# Editing a minibinder against a Sphingomonas BLUF domain protein

The target is a BLUF domain-containing protein from Sphingomonas: MYRVVFTSRASSNFSRAEIKALCEAAAVRNEVNGITGLFLSDGSRFLQVIEGEEEDVDDLMRRIARNPRHHDIIIVSSHRIEHREFHNRTMSQPLYGVGDDPDDYVERIKEELKEVSDDHLKAMFIGFAFLARNARFRYE

The starting binder is a 79-residue minibinder: EIIDLSKMSIKEILRLIREKKKTDPESAEFLAFFYFVYRYGLAGRKLNFSPKSYKKIKKMLLKFLKKADKEGFFKDEKQ

Here is the predicted structure of the unmutated complex.
Amino acid sequence: MYRVVFTSRASSNFSRAEIKALCEAAAVRNEVNGITGLFLSDGSRFLQVIEGEEEDVDDLMRRIARNPRHHDIIIVSSHRIEHREFHNRTMSQPLYGVGDDPDDYVERIKEELKEVSDDHLKAMFIGFAFLARNARFRYE
Amino acid sequence: EIIDLSKMSIKEILRLIREKKKTDPESAEFLAFFYFVYRYGLAGRKLNFSPKSYKKIKKMLLKFLKKADKEGFFKDEKQ
């Protein structure tokens, strides 16, 4: 079983509704393919962790690489794992941003990750939330 | 194109960060942060991610990257 953590830049700023739709579509595909993980976005950047069998993860990463909705894909970590951290999550997307207290945003992400045992995963996602806490979402 | 930090040496990553800083300082900050977290784990610290502690963490990260670059590396196998 394999885990990949990667980040990327959106080709244009996404609204909250666009992020939600992206996550819902990904969740359907991931459930079929046995992929679990977590997705965060500030509207202009994405941070994702994906877990699954190596072939399924590789196939997903190839599709991600060809998706024109983002670019500058950087794999932060990629390795074999014995157990999933996101057992019942095919994708998750907390929409936080403009109008929220920045410290409350970070605390919400900490709470969502409290059951994750991998300290590097927690640090990556909490740190992303901290860096992104003042981000602005495009509204339509 | 995909860049894979897990397959790069510390010297290659530091070079990438410096090059990114020239054209996209925000991307360089995220990259340096992810590298710091990946290699040296903030997870063992009780860090409060507040604006004040973030400035401290950012200063430590910049000092660490500069020192690591000057000394050549800490680990450079497959990381």
């Amino acid at each position: 079983m394999y885990r990949v953590v990667f980040t990327s830049r959106a080709s244009s700023n996404f609204s909250r509704a666009e992020i939600k739709a992206l996550c819902e579509a990904a969740a359907v595909r991931n459930e079929v393919n046995g992929i679990t993980g977590l997705f965060l976005s500030d509207g202009s950047r994405f941070l994702q962790v994906i877990e699954g069998e190596e072939e399924d993860v590789d196939d997903l990463m190839r599709r991600i690489a060809r998706n024109p909705r983002h670019h500058d894909i950087i794999i932060v970590s990629s390795h074999r794992i014995e157990h999933r951290e996101f057992h019942n999550r095919t994708m998750s997307q907390p929409l936080y941003g403009v109008g929220d207290d920045p410290d409350d945003y970070v605390e919400r992400i900490k709470e969502e990750l409290k059951e994750v045992s991998d300290d590097h995963l927690k640090a990556m996602f909490i740190g992303f939330a901290f860096l992104a806490r003042n981000a602005r979402f495009r509204y339509e | 194109e995909i860049i894979d930090l897990s397959k790069m040496s510390i010297k290659e990553i530091l070079r990438l960060i410096r090059e990114k800083k020239k054209t996209d300082p925000e991307s360089a900050e995220f990259l340096a942060f992810f590298y710091f977290v990946y290699r040296y784990g903030l997870a063992g610290r009780k860090l409060n991610f507040s604006p004040k502690s973030y400035k401290k963490i950012k200063k430590m990260l910049l000092k660490f990257l500069k020192k690591a670059d000057k000394e050549g590396f800490f680990k450079d196998e497959k990381q």

The site spans part of the target's sheet and a neighbouring helix. The binder's N-terminal loop pairs with the backbone of target Ile73 and Ile75, while its second helix lies against a hydrophobic surface that includes target Ile74, Val76, Met124, Gly127 and Leu131. Target Arg9, Arg45 and Asp72 form a charged rim, and the binder's following loop and third helix reach target Ile126 and Phe130.

All structures and effects here come from comparing predicted complexes, and none is measured. Each trial starts from the best design so far, the baseline, and is judged against it.

## The central helix and its neighbours

Trial 1 makes F33R and V37T in the second helix and is predicted to be neutral. Binder Phe33 lies across target Met124, Gly127 and Leu131, whereas arginine keeps only Leu131, and binder residue 37 moves from target Ala123 to Gly127. The binder shifts and its Phe34 picks up target Phe128 and Leu131, which may compensate. The baseline stays.

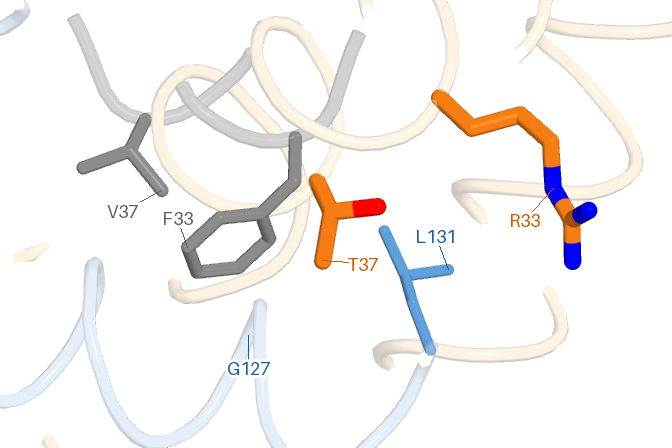
F33R and V37T beside target Gly127 and Leu131, with the old binder laid onto the new pose, old side chains in gray, new ones in orange and target residues in blue. In every panel, a dashed line is a polar contact in that particular model; the text counts only contacts that most of the models share.

With F34V, Y38Q, Y54P and F64E in trial 2, computed binding is essentially unchanged. Binder Val34 keeps target Val76 and Met124 but falls short of Thr7 and Leu47. Binder Gln38 trades packing against target Ser77 and Met124 for a hydrogen bond to the Val76 backbone, and binder Pro54 leaves target Phe130 and Leu131 for Arg133. Binder position 64 makes no lasting contact. Gains and losses seem to cancel in a shifted pose, and nothing is kept.

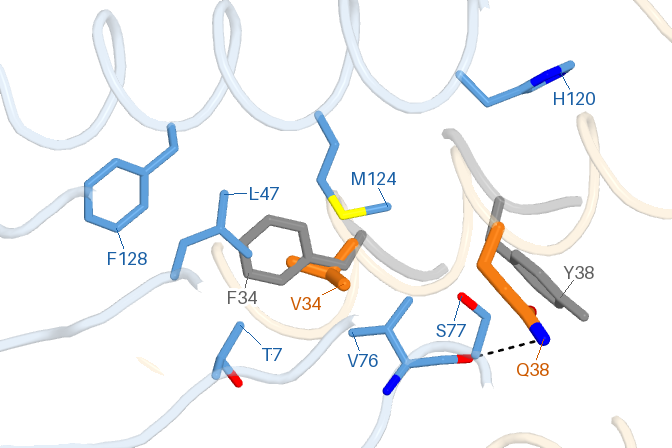
F34V and Y38Q among target Thr7, Leu47, Val76, Ser77 and Met124.

Trial 3, L16F with K55F, gives a predicted gain and becomes the baseline. In the first helix, binder Phe16 reaches target Ile74, which leucine did not, while binder position 55 has no steady partner before or after. Covering a hydrophobic strand residue with a ring is a plausible cause, although binder Phe49, Pro51 and Ile57 also gain contacts, with target Gly127, Asp103 and Phe130 respectively.

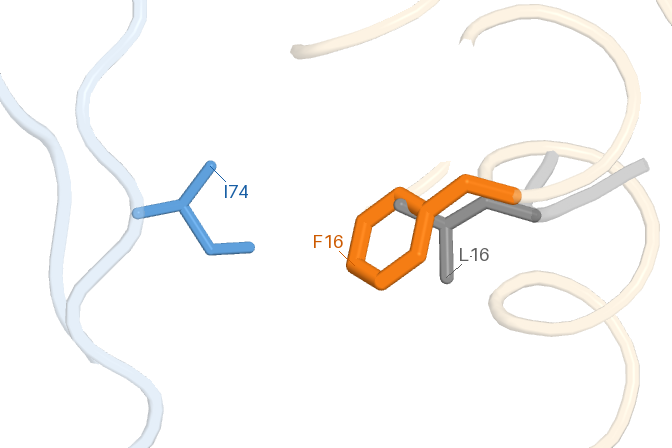
L16F next to target Ile74.

Trial 4 pairs F34N with F49V, and computed binding goes down. Binder Asn34 retains only target Met124, leaving a polar amide on a largely hydrophobic surface where it is probably poorly satisfied. In the binder's loop, Val49 gives up target Ile126, Gly127 and Phe130 for Lys110. Either loss could matter, and both edits are dropped.

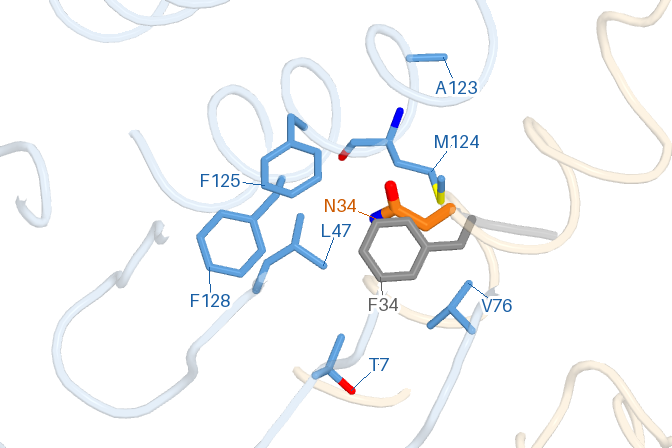
F34N with target Thr7, Leu47, Val76, Met124 and Phe128.

## The surface along the target helix

Trial 5 combines Y38N, K46V, P51K and Y54V and scores above the baseline, so all are carried forward. Binder Lys46 had no steady partner, but valine settles against target Ala123 and Ile126, a nonpolar match that may explain the gain. Binder Val54 keeps target Phe130 while releasing Leu131 and Arg133, and binder Asn38 and Lys51 only graze the target. Binder Phe30 also moves off target Arg45 and onto Thr7, Leu47 and Met124, so no edit can be credited alone.

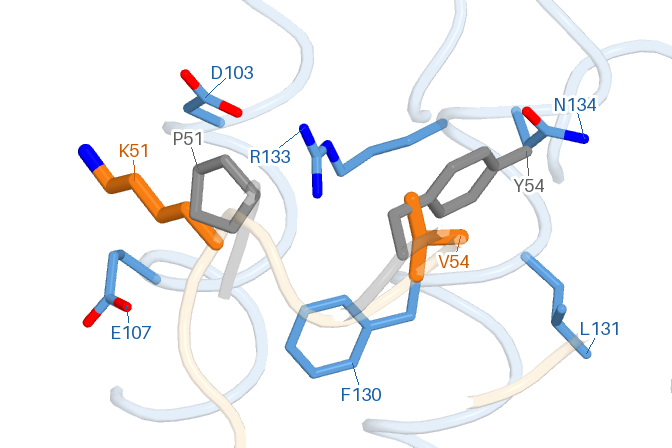
Y54V and P51K near target Asp103, Phe130, Leu131 and Arg133.

In trial 6, D4E, F33M, S50L and K58A are together predicted to be deleterious and are not kept. Binder Met33 exchanges target Leu131 for Met124, and binder Ala58 loses Leu131 too. Binder Glu4 still rests on target Ile75, but nearby the backbone bond between binder Ile3 and target Ile73 disappears. These losses apparently outweigh the new packing of binder Leu50 against target Ile126 and Phe130.

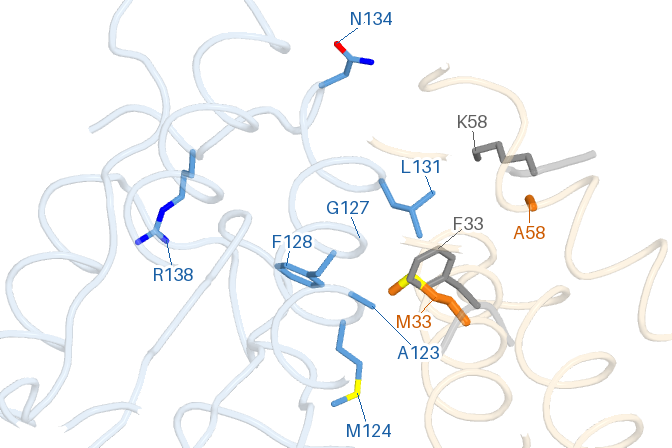
F33M and K58A around target Met124, Gly127 and Leu131.

Trial 7 brings S27V, F34V and S50T; computed binding goes up, making this the baseline. Binder Val34 holds target Val76 and Met124, just as phenylalanine did by this stage, and binder positions 27 and 50 remain marginal. The clearest change is indirect: binder Glu26 forms salt bridges with target Arg9 and Arg136. The benefit may therefore arise at the charged rim.

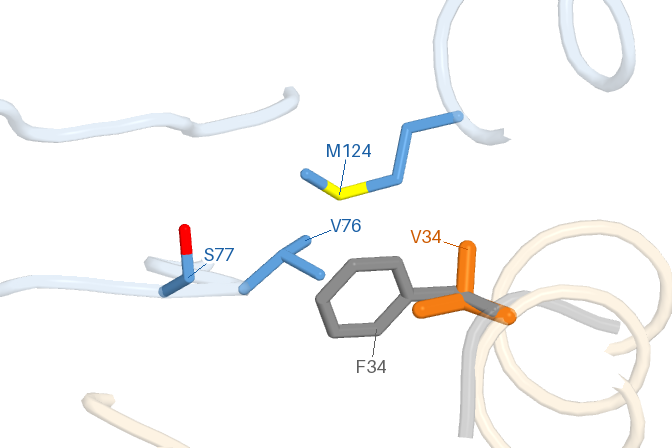
F34V against target Val76, Ser77 and Met124.

Trial 8, with L31Q, V34L, V46L and K51L, produces a large predicted loss and is discarded. Binder Leu46 loses target Ala123 and Ile126, and binder Leu51 cannot keep the salt bridge that lysine now makes with target Asp103. Binder Gln31 adds a hydrogen bond to target Thr7, while binder Leu34 keeps the same partners. The pose shifts, perhaps to accommodate the longer side chains, and binder Glu26 parts from target Arg9 and Arg136.

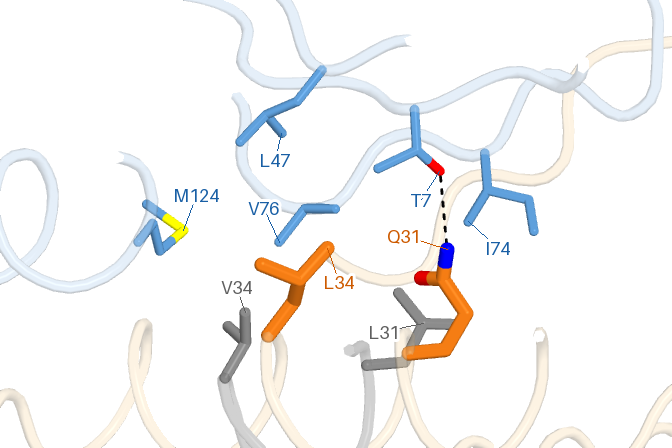
V34L and L31Q with target Thr7, Ile74, Val76 and Met124.

Trial 9 makes I3A, L5R, L31F and L47F and scores far below the baseline, which stands. The edited sites hardly explain this: the backbone pairing survives, binder Phe31 adds target Val76, and binder Phe47 leaves target Asp119 to spread over Lys110, Leu113, Lys122 and Ile126. The cost may lie elsewhere, since binder Glu26 loses its salt bridges and binder Phe30 loses target Leu131.

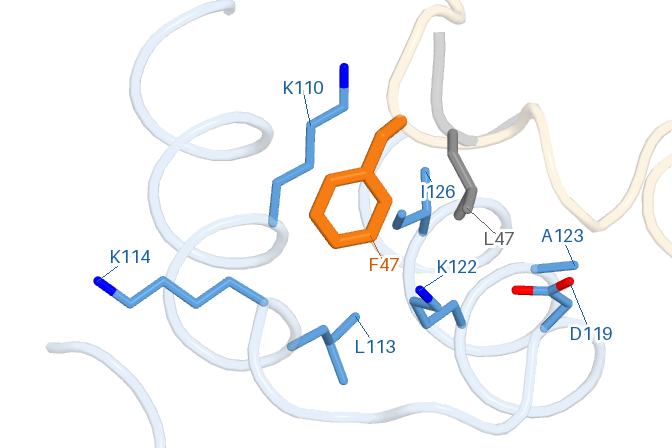
L47F among target Lys110, Leu113, Asp119, Lys122 and Ile126.

## The patch around target Gly127

Trial 10 carries E19K, F30Y, A43P and K51Q and is predicted to bind worse. Binder Tyr30 hydrogen-bonds to the backbone of target Met124 but loses Leu131. Binder Gln51 gives up the salt bridge to target Asp103 and touches Phe130 instead. Binder Pro43 keeps alanine's contacts, and binder position 19 stays off the interface. The new hydrogen bond may not repay the burial of a hydroxyl and the lost charge pair. None of these edits is retained.

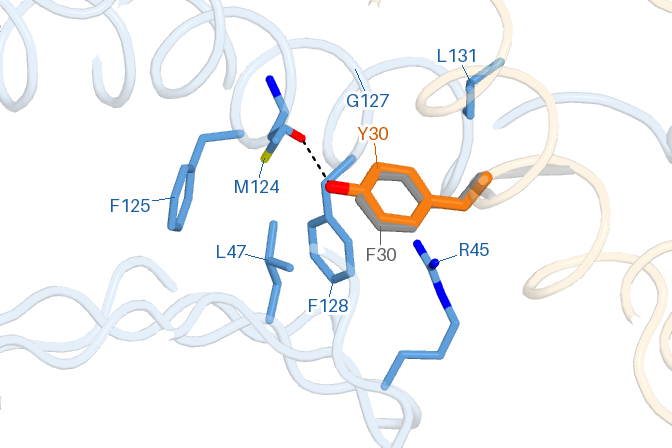
F30Y near target Leu47, Met124, Gly127, Phe128 and Leu131.

Trial 11 joins F30Y to F33H and I57L, and the result is a predicted loss. Binder Tyr30 now keeps all of phenylalanine's partners as well as bonding to target Met124. Binder His33 bonds to the backbone of target Ala123 but lets go of Leu131, and binder Leu57 stays on target Phe130. Binder Glu29 also leaves target Leu131, and binder Glu26 leaves target Arg9. Extra polar bonds seem a poor exchange here, and the baseline is unchanged.

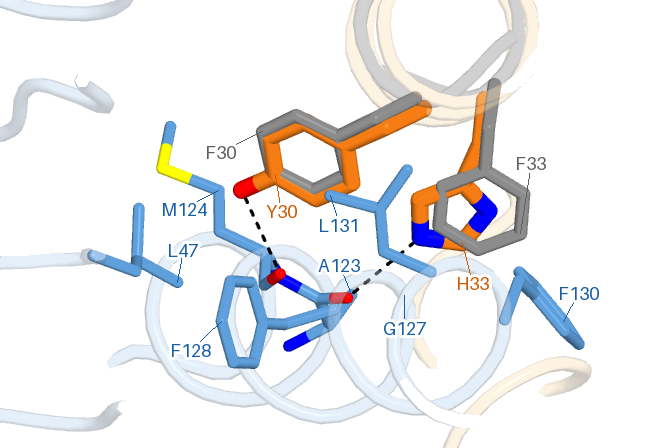
F30Y and F33H beside target Ala123, Met124, Gly127 and Leu131.

## The charged rim

With D24V, V27P, E29Q and K58Q in trial 12, computed binding falls sharply and the set is dropped. Binder Val24 touches target Arg9 but cannot pair with its charge as aspartate did, and binder Glu26 loses its salt bridges as well. Binder Gln29 and Phe33 come off target Leu131, although binder Gln58 remains there. Unpairing the target's arginines is a likely cost, and proline may also disturb the start of the binder's second helix.

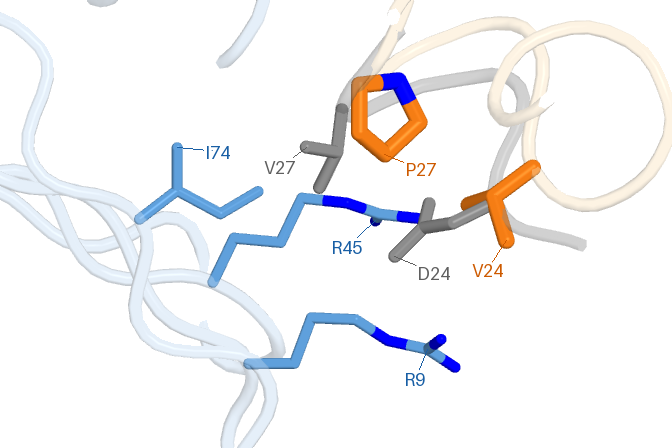
D24V and V27P by target Arg9, Arg45 and Ile74.

Trial 13, comprising D24E, E26M, V27F and A43L, scores below the baseline and is set aside. Binder Glu24 bridges target Arg9 and Arg45, and binder Phe27 fits against target Thr7, Arg45 and Ile74. However, binder Met26 replaces salt bridges with packing on target Leu131, binder Leu43 loses target Asp119 and His120, and binder Lys20 ends up near the like charge of target Arg45. The added contacts apparently do not cover these costs.

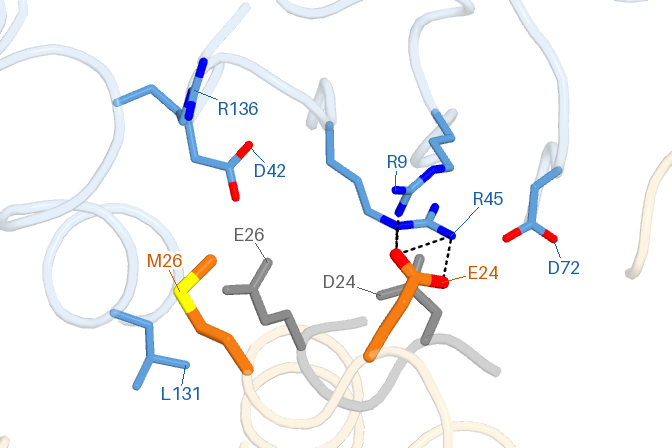
D24E and E26M with target Arg9, Arg45, Asp72, Leu131 and Arg136.

Trial 14 makes E1V and K20R, with no appreciable predicted change. Binder residue 1 only brushes target Ile73 in either form, and binder Arg20 loses lysine's salt bridge to target Asp72. Binder Asp24 gains target Arg45 as binder Glu26 loses target Arg9, suggesting that the rim tolerates some exchange of partners. The baseline stays.

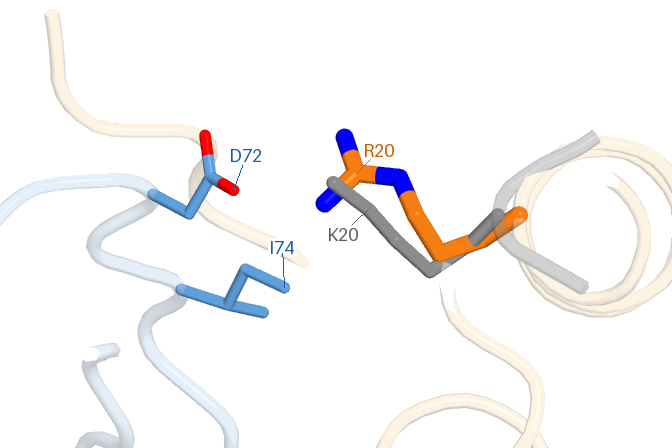
K20R beside target Asp72 and Ile74.

## The strand pairing and the third helix

In trial 15, L5I, S6T, L42Q and K56E are predicted to be beneficial and are adopted. Binder Ile5 keeps its backbone bond to target Ile75 while its side chain moves from Ile74 to Val76, and binder Thr6 adds target Val76 to the existing Ser77 contact. Both are beta-branched residues, which favor extended backbones and may steady the pairing. Binder positions 42 and 56 have no lasting contacts. The pose also shifts, bringing binder Phe33 and Val37 onto target Ala123, so the benefit may be distributed.

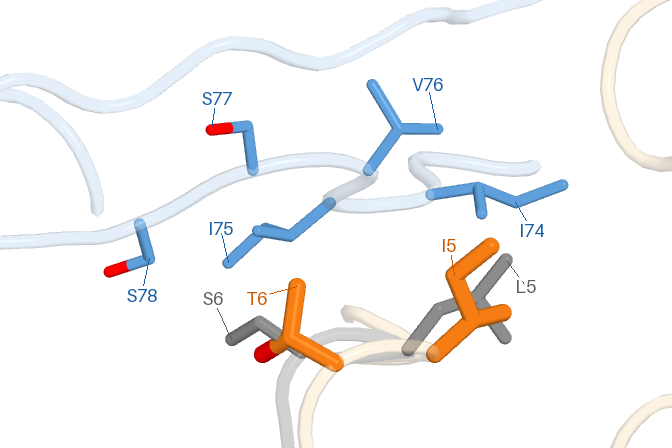
S6T and L5I along target Ile74, Ile75, Val76, Ser77 and Ser78.

Trial 16 introduces I3G, E29A, I57R and K58N, and the design is predicted to bind much worse. Binder Gly3 keeps its backbone bonds, though glycine may loosen the segment, and binder Ala29 still touches target Leu131. The larger change is in the third helix: binder Arg57 loses isoleucine's packing against target Lys110, Ile126 and Phe130, while binder Asn58 loses target Phe130 and the salt bridge to Asp103. That detachment, in a shifted pose, probably contributes, and the edits are discarded.

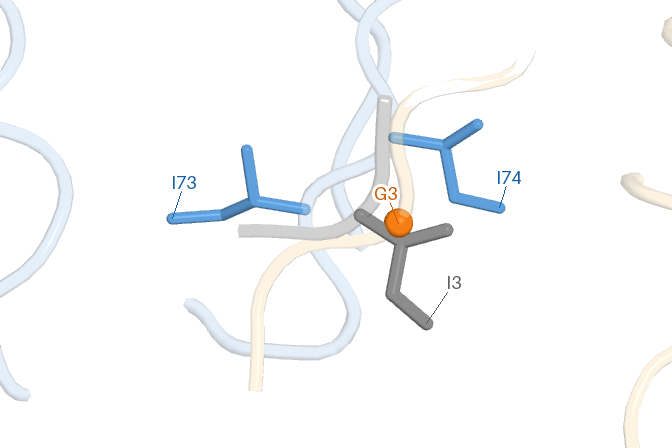
I3G next to target Ile73 and Ile74.

## The whole interface

The best design comes from trial 15 and is predicted to bind far better than the start. It carries L5I, S6T, L16F, S27V, F34V, Y38N, L42Q, K46V, S50T, P51K, Y54V, K55F and K56E.

Its sequence is: EIIDITKMSIKEILRFIREKKKTDPEVAEFLAFVYFVNRYGQAGRVLNFTKKSVFEIKKMLLKFLKKADKEGFFKDEKQ

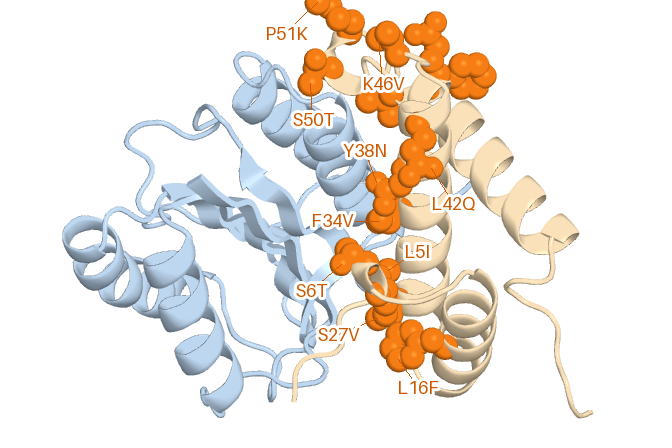
The final complex, with the target in pale blue, the binder in pale orange and side chains that differ from the start as orange spheres.

Because edits came in groups, preferences at single positions are inferences. Along the target's strand, the predictions favor backbone pairing through binder residues 3 and 5, beta-branched side chains at 5 and 6 against target Val76, and binder Phe16 and Leu31 over target Ile74. In the centre they favor phenylalanine at binder positions 30 and 33 around target Gly127, with a compact valine sufficient at 34 against target Met124.

At the rim, they favor acidic binder residues at 24 and 26 facing target Arg9 and nearby arginines. Around target Ile126 and Phe130, they favor nonpolar binder residues at 49, 54, 57 and 61, with a lysine within reach of target Asp103.

The changes to avoid are those that accompany predicted losses: a hydroxyl at binder position 30, an amide at 34, removal of the acids at 24 or 26, and replacement of binder Ile57 or Lys58. Added bulk or a new hydrogen bond seldom pays in these predictions when it comes at the expense of established packing and salt bridges.